# Editing a nanobody against a Flavobacteriaceae plasmid stabilization protein

The target is a plasmid stabilization protein from Flavobacteriaceae, possibly one domain of it. The site combines a helical face, carrying hydrophobic and polar side chains, with neighbouring strands and loops.

Target sequence: MEVVWGKKAENSYFKELERINNYHSQKEVENFKKLVDQIIYNLKTSVLEGKVSQKTKFNSFVISKQTTLYFDVNKEKSRLELLLFWQNKEDPSKLIEFLKEFE

Starting nanobody (VHH): QVQLQESGGGLVQPGGSLRLSCAASGSTSSIFRMGWYRQAPGKQRELVAAIADDGNTYYADSVKGRFTISRDNAKNTVYLQMNSLKPEDTAVYYCTASDDDTFEQYWGQGTQVTVSS

Modelled complex:
Amino acid sequence: MEVVWGKKAENSYFKELERINNYHSQKEVENFKKLVDQIIYNLKTSVLEGKVSQKTKFNSFVISKQTTLYFDVNKEKSRLELLLFWQNKEDPSKLIEFLKEFE
Amino acid sequence: QVQLQESGGGLVQPGGSLRLSCAASGSTSSIFRMGWYRQAPGKQRELVAAIADDGNTYYADSVKGRFTISRDNAKNTVYLQMNSLKPEDTAVYYCTASDDDTFEQYWGQGTQVTVSS
Repeated sequence: MEVVWGKKAENSYFKELERINNYHSQKEVENFKKLVDQIIYNLKTSVLEGKVSQKTKFNSFVISKQTTLYFDVNKEKSRLELLLFWQNKEDPSKLIEFLKEFE
Repeated sequence: QVQLQESGGGLVQPGGSLRLSCAASGSTSSIFRMGWYRQAPGKQRELVAAIADDGNTYYADSVKGRFTISRDNAKNTVYLQMNSLKPEDTAVYYCTASDDDTFEQYWGQGTQVTVSS
């Protein structure tokens, strides 16, 4: 299964890396990258094996207390589509507005 | 700084049940997510279930409706109740925990689950 990064997912991921680097050090940035890579790999593998149910338009996985990954699975094209790395403390109305753009 | 101790694996017949436990010790104050991965021979490691400290749960499609993850925050312990076991569930099950301050991921040594007649 192919992994596709949406533009907002890329931008929000980069912003989270910058935030971690400002609070912590490069070590924590590298740890976060490895965590995200493992999560994406498991999502990709589970979809390939039919193990992740995609019954809703929007799927999420909480990466940390600060960050939730929103994604979608396009079964017809065999793609895992990353939509947004959401900052959990931000206004929930912005989350709904962002996700409406994908539907 | 975090040690994970798994228990509860073993041999069980198809249709049977097992309950896995994993206790975290050491510097556990920042542990955010605990969960279970499994790895069958010749396959890559895969997520089975995860639970965050706020109660959000995630399950692989292959185990939904059969497995239940739960967490005792006071004991820093995660449980995986595995019902209606199938031969395809045969694997080494690894407990994991992730730290929200350092983003380190900790792994247990694994416990074997074997489902066969």

Numbering runs sequentially along each chain rather than following an antibody scheme. All structures and binding effects here are computed, and none is measured. Each variant is made from the incumbent, the best design so far, and compared with it.

## 1. Y58→F

The binder's Y58, in CDR2, rests against target F61 and hydrogen-bonds to the backbone of target V62. Predicted binding is essentially unchanged, and the starting design remains the incumbent. F58 gives up those contacts for target L48, so the hydroxyl seems dispensable, perhaps because the new hydrophobic contact compensates.

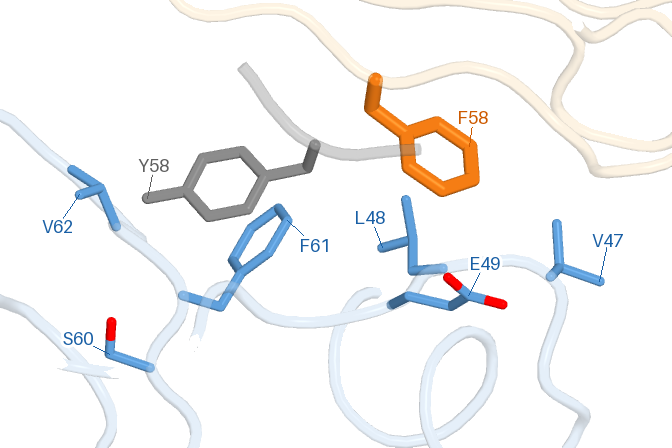
Y58→F near target L48, F61 and V62, with the old side chain gray, the new one orange and target residues blue. Each close-up shows one of several predicted models, with close polar atoms joined by dashes; the text goes by what most predictions agree on, which may be fewer bonds.

## 2. D53→N

D53, in CDR2, forms a salt bridge with target K65. The variant is predicted to bind more weakly and is dropped. It has no reliable modelled placement, but asparagine keeps roughly the same shape, so the missing negative charge is the likely cause.

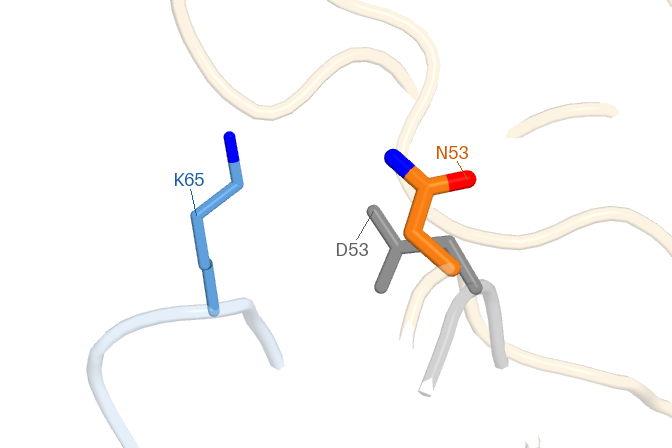
D53→N beside target K65.

## 3. F32→I/R33→K/D101→Y

In CDR1, F32 lies against target V62, S64 and K65, while R33 contacts target F61 and hydrogen-bonds to the backbone of V62 and I63. D101, in CDR3, grazes target H24 and E28. The variant is predicted to bind much more weakly and is discarded. Its position is uncertain; losing the aromatic ring or arginine's branched hydrogen-bond donor could matter, but the edits cannot be separated.

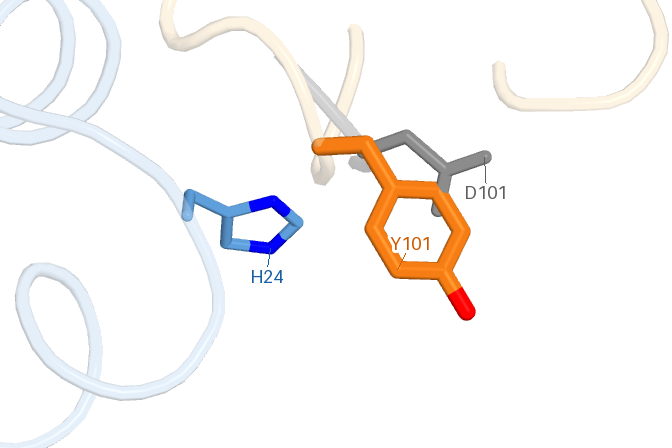
D101→Y near target H24, with the variant laid onto the earlier design's pose.

## 4. N56→L

N56, in CDR2, has no persistent contact with the target. Leucine here is predicted to bind far more weakly, so asparagine stays. No dependable pose emerges, and the contacts do not explain the loss. Asparagine may support a loop shape that leucine disfavors.

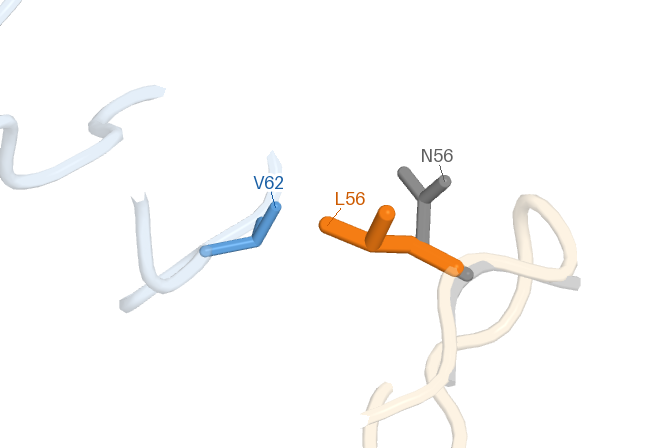
N56→L near target V62, overlaid on the earlier design's pose.

## 5. Y58→M/D101→W/F103→Y

Y58 contacts target F61 and V62, D101 skims target H24 and E28, and F103, in CDR3, sits against target I20, N31 and F32. This variant is predicted to bind more tightly and becomes the incumbent.

M58 touches both L48 and F61 on the target, and W101 leans on target H24. Y103 keeps the old ring's contacts and adds a hydrogen bond to target Q66, although the binder's R33 loses its bond to target I63. Fuller packing and the added hydroxyl plausibly help, but no edit can claim the gain alone.

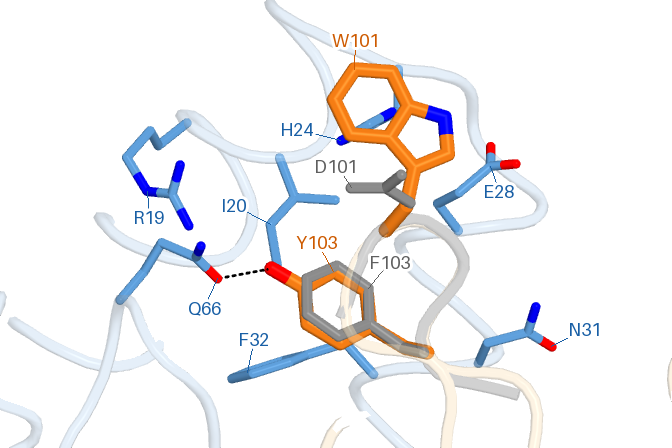
F103→Y and D101→W among target I20, H24, N31, F32 and Q66.

## 6. Y59→K

Y59, in CDR2, only brushes target V47 and L48. With lysine, the design is predicted to bind much more tightly and takes over as the incumbent.

K59 forms a salt bridge with target E49 and a backbone-to-backbone hydrogen bond with target V47. Its neighbours engage too: T57 pairs its backbone with target E49, N56 bonds to the backbone of target K51, and M58 reaches target N42. In the framework, Q44 loses its bond to target Y41 and L47 leaves target L48, while D61 no longer sits near the like charge of target E49. The positive charge probably helps CDR2 settle along the target strand, so one edit improves a whole segment.

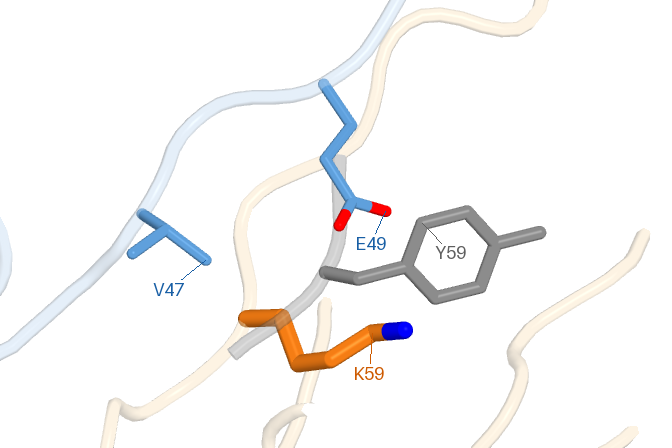
Y59→K beside target V47 and E49.

## 7. D53→A/D100→E/T102→F

D53 pairs with target K65. In CDR3, D100 contacts target S64 and hydrogen-bonds to K65's backbone and Q66, while T102 makes a backbone hydrogen bond to target N31. Predicted binding is much weaker, and the incumbent stands. The variant cannot be placed reliably. Removing D53's charge fits the loss in variant 2, and the larger CDR3 side chains may add crowding.

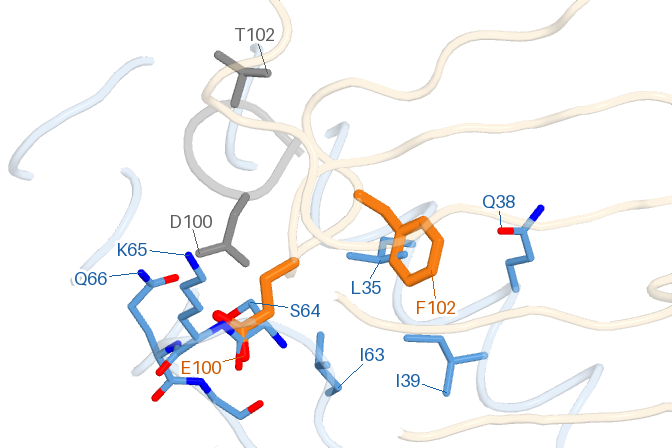
D100→E and T102→F near target L35, S64, K65 and Q66, overlaid on the earlier design's pose.

## 8. T57→I/K59→Q/Y103→W

T57 and K59 hold the target strand at E49 and V47, and Y103 lies against target I20, N31 and F32. The variant is predicted to bind far more weakly and is set aside.

I57 has no lasting contact, Q59 scarcely reaches target V47, and the binder's N56 and D61 lose their bonds to target K51 and T45. W103 extends its contacts to target H24, E28 and L35. The loss of strand pairing and the salt bridge probably outweighs anything the larger ring offers.

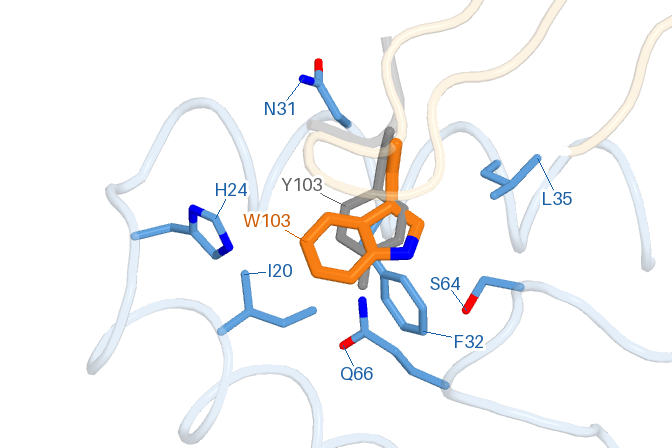
Y103→W among target I20, H24, N31, F32 and L35.

## 9. D53→G/T57→R/Y103→E

These edits replace the partner of target K65, a residue paired with the backbone of target E49, and the ring against target I20 and F32. The result is predicted to bind much more weakly and is not kept. No trustworthy pose is available, though a lost salt bridge and a carboxylate facing hydrophobic side chains are both plausible costs.

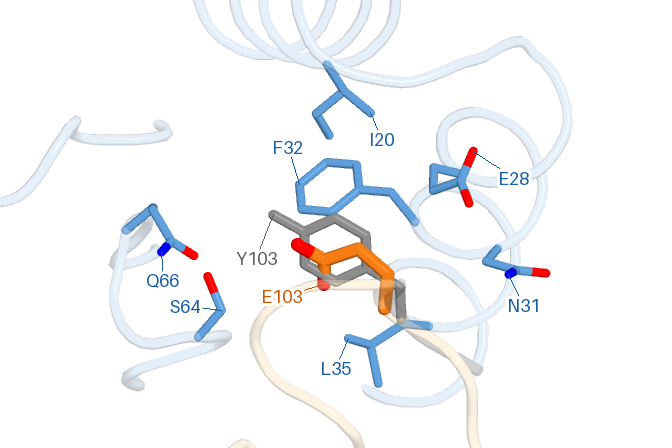
Y103→E near target I20, N31, F32 and L35.

## 10. R33→L/T102→S/Y103→E

R33 contacts target F61 and the backbone of V62, T102 bonds to target N31, and Y103 covers the helical face. This combination is predicted to bind far more weakly, leaving the incumbent in place. Its binding mode is unresolved. Leucine cannot supply arginine's side-chain hydrogen bonds, and glutamate at 103 is again a suspect, though never tested alone.

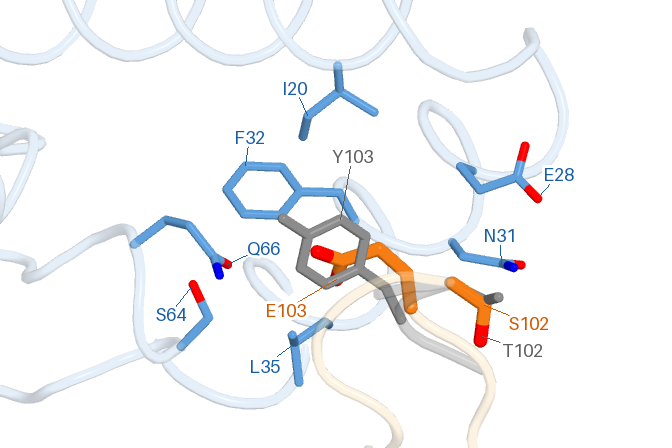
Y103→E and T102→S near target I20, E28, N31 and F32, overlaid on the earlier design's pose.

## 11. S98→T/D100→N/E104→D

Within CDR3, S98 has no regular target contact, D100 engages target S64, K65 and Q66, and E104 hydrogen-bonds to target N31. The variant is predicted to bind more tightly, and all three edits pass into the new incumbent.

T98 touches target L35, plausibly through its added methyl group. N100 keeps the bonds to target K65 and Q66 and adds a backbone bond to Q66, while D104 retains target N31. W101 now rests on target Q66, and Y103 regains a hydrogen bond to it. Together these small changes appear to seat the loop more closely.

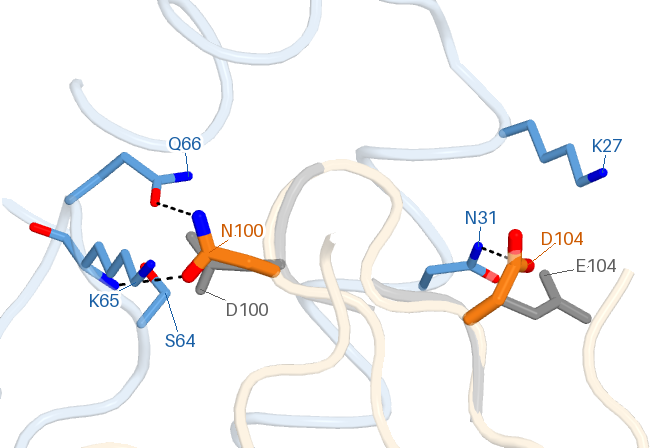
D100→N and E104→D near target N31, K65 and Q66.

## 12. F32→D/R33→T/N100→D

The binder's F32 spans target V62 through K65, R33 bonds to the backbone of target V62 and I63, and N100 holds target K65 and Q66. Much weaker binding is predicted, so the variant is dropped. Its placement is uncertain. Earlier incumbents tolerated D100, which points toward the lost ring and arginine in CDR1.

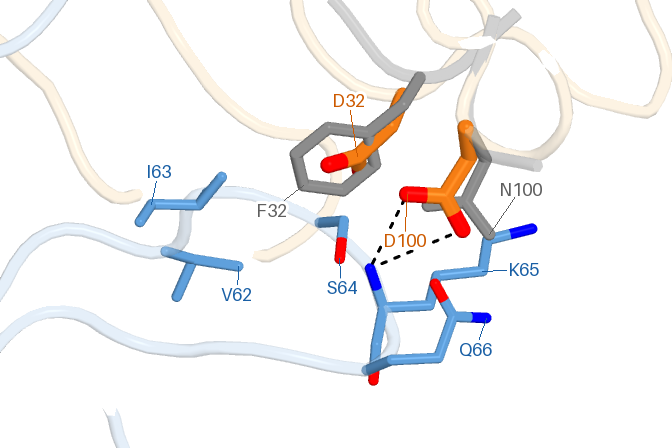
N100→D and F32→D beside target V62, I63, S64, K65 and Q66.

## 13. D53→E/T57→I/M58→W

D53 pairs with target K65 and T57 with the backbone of target E49, while M58 nestles among target N42, L43, S46, L48 and F61. The variant is predicted to bind much more weakly and is rejected. Without a firm pose, the cause is open: tryptophan may overfill methionine's space, or the longer acid may misplace the salt bridge.

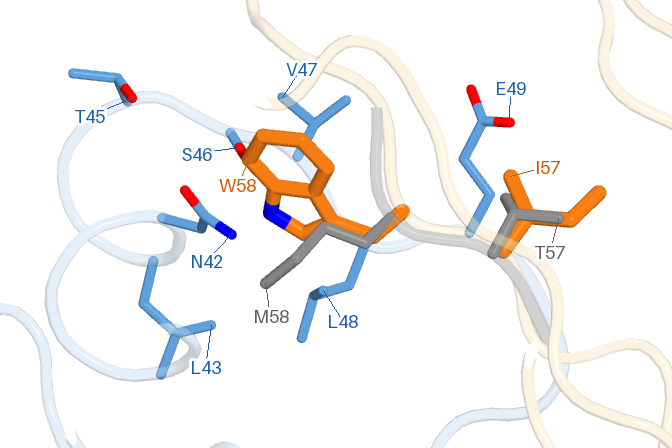
M58→W and T57→I near target N42, L43, S46, L48 and E49, overlaid on the earlier design's pose.

## 14. T98→I/Y103→L/D104→N

T98 touches target L35, and D104 bonds to target N31. Y103 contacts target I20, N31, F32 and L35 and bonds to Q66. The edited design is predicted to bind far more weakly, and the incumbent holds.

I98 and N104 preserve their predecessors' contacts, but L103 reaches only target N31 and F32. The binder's N100 also loses its backbone bond to target Q66, and its F32 leaves target I63. Losing tyrosine's reach and hydroxyl is the likeliest explanation, though it is not isolated.

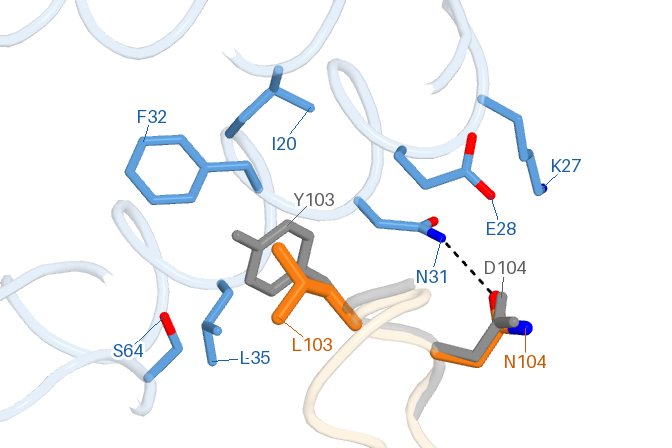
Y103→L and D104→N near target I20, N31, F32 and L35.

## 15. F32→I/R33→K/Y103→F

The binder's F32 and R33 grip the target around V62 and I63, while Y103 links the helical face to target Q66. Predicted binding weakens greatly, and the edits are discarded. The model offers no secure placement. Since the starting design tolerates F103, suspicion falls on the CDR1 pair shared with variant 3.

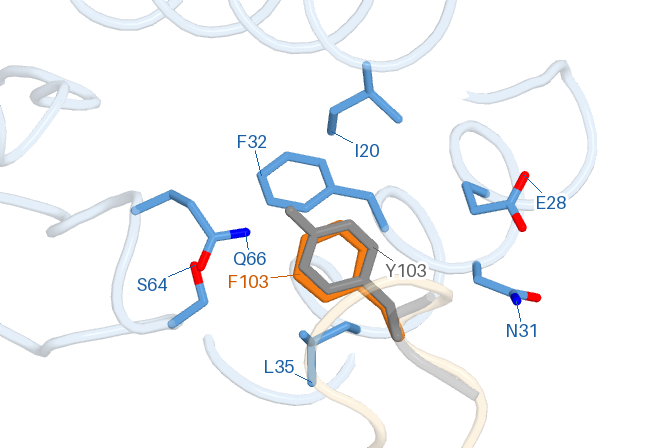
Y103→F near target I20, F32, L35 and Q66, overlaid on the earlier design's pose.

## 16. K59→Y/W101→D/Y103→F

K59 binds target V47 and E49, while W101 and Y103 both engage target Q66. Restoring their starting residues gives a variant predicted to bind much more weakly, so the incumbent stays. Its pose is unreliable, but undoing the salt bridge from variant 6 probably contributes.

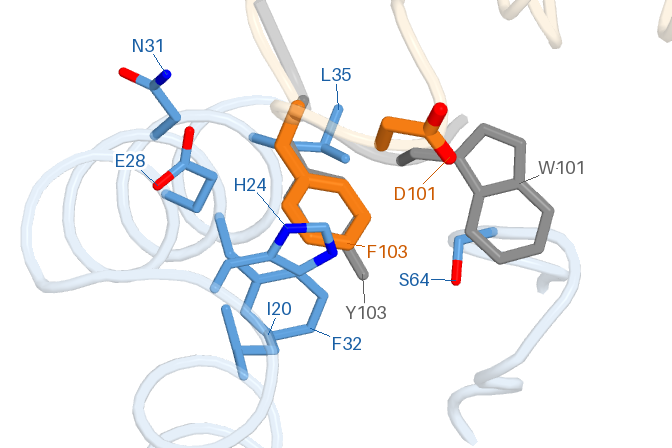
Y103→F and W101→D near target I20, H24, E28 and F32.

## 17. M58→Y

M58 sits among target N42, L43, S46, L48 and F61. The original tyrosine is predicted to bind far more weakly here, and methionine is kept. The variant has no convincing pose. Both tyrosine and phenylalanine fit in the starting design, so the preference seems to depend on context: once CDR2 lies along the strand, a flexible chain may fit where a rigid ring cannot.

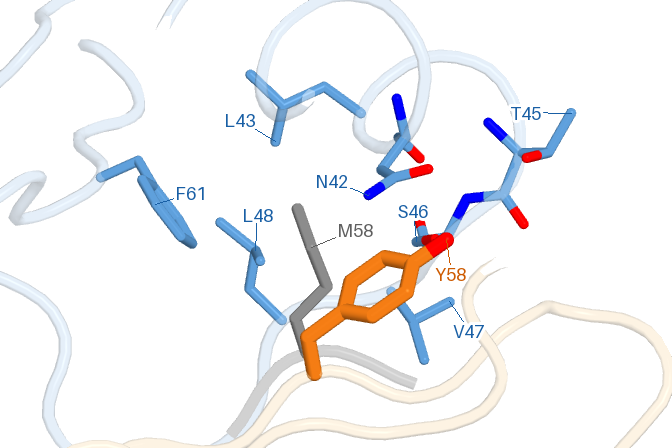
M58→Y among target N42, L43, S46, L48 and F61, overlaid on the earlier design's pose.

## The resulting design

Variant 11 is the best overall, carrying Y58→M/Y59→K/S98→T/D100→N/D101→W/F103→Y/E104→D. It is predicted to bind much more tightly than the start, with a confidently modelled interface.

Final sequence: QVQLQESGGGLVQPGGSLRLSCAASGSTSSIFRMGWYRQAPGKQRELVAAIADDGNTMKADSVKGRFTISRDNAKNTVYLQMNSLKPEDTAVYYCTATDNWTYDQYWGQGTQVTVSS

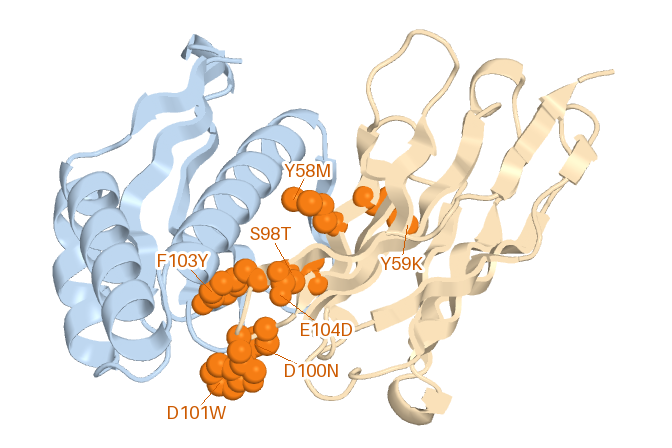
The final complex, with the target pale blue, the binder pale orange and side chains that differ from the start as orange spheres.

## What this target wants from a binder

The predictions favor a CDR2 that pairs with the target strand through the backbones of residues 57 and 59. They favor lysine at 59 opposite target E49, flexible hydrophobic methionine at 58, aspartate at 53 opposite target K65, and asparagine at 56. Each of these side-chain preferences has support from a single edit.

Evidence elsewhere comes from combined edits and is less certain. The predictions favor keeping the binder's aromatic F32 and hydrogen-bonding R33 against target F61 through K65. In CDR3, they favor tyrosine at 103 across the helical face, N100 and W101 at target Q66, T98 at target L35, and T102 and D104 at target N31.

They disfavor neutralizing position 53, placing leucine at 56, removing the positive charge at 59, and putting a ring at 58 once the strand pairing has formed. More tentatively, they argue against replacing the CDR1 pair or exchanging the ring at 103 for an acidic or aliphatic side chain.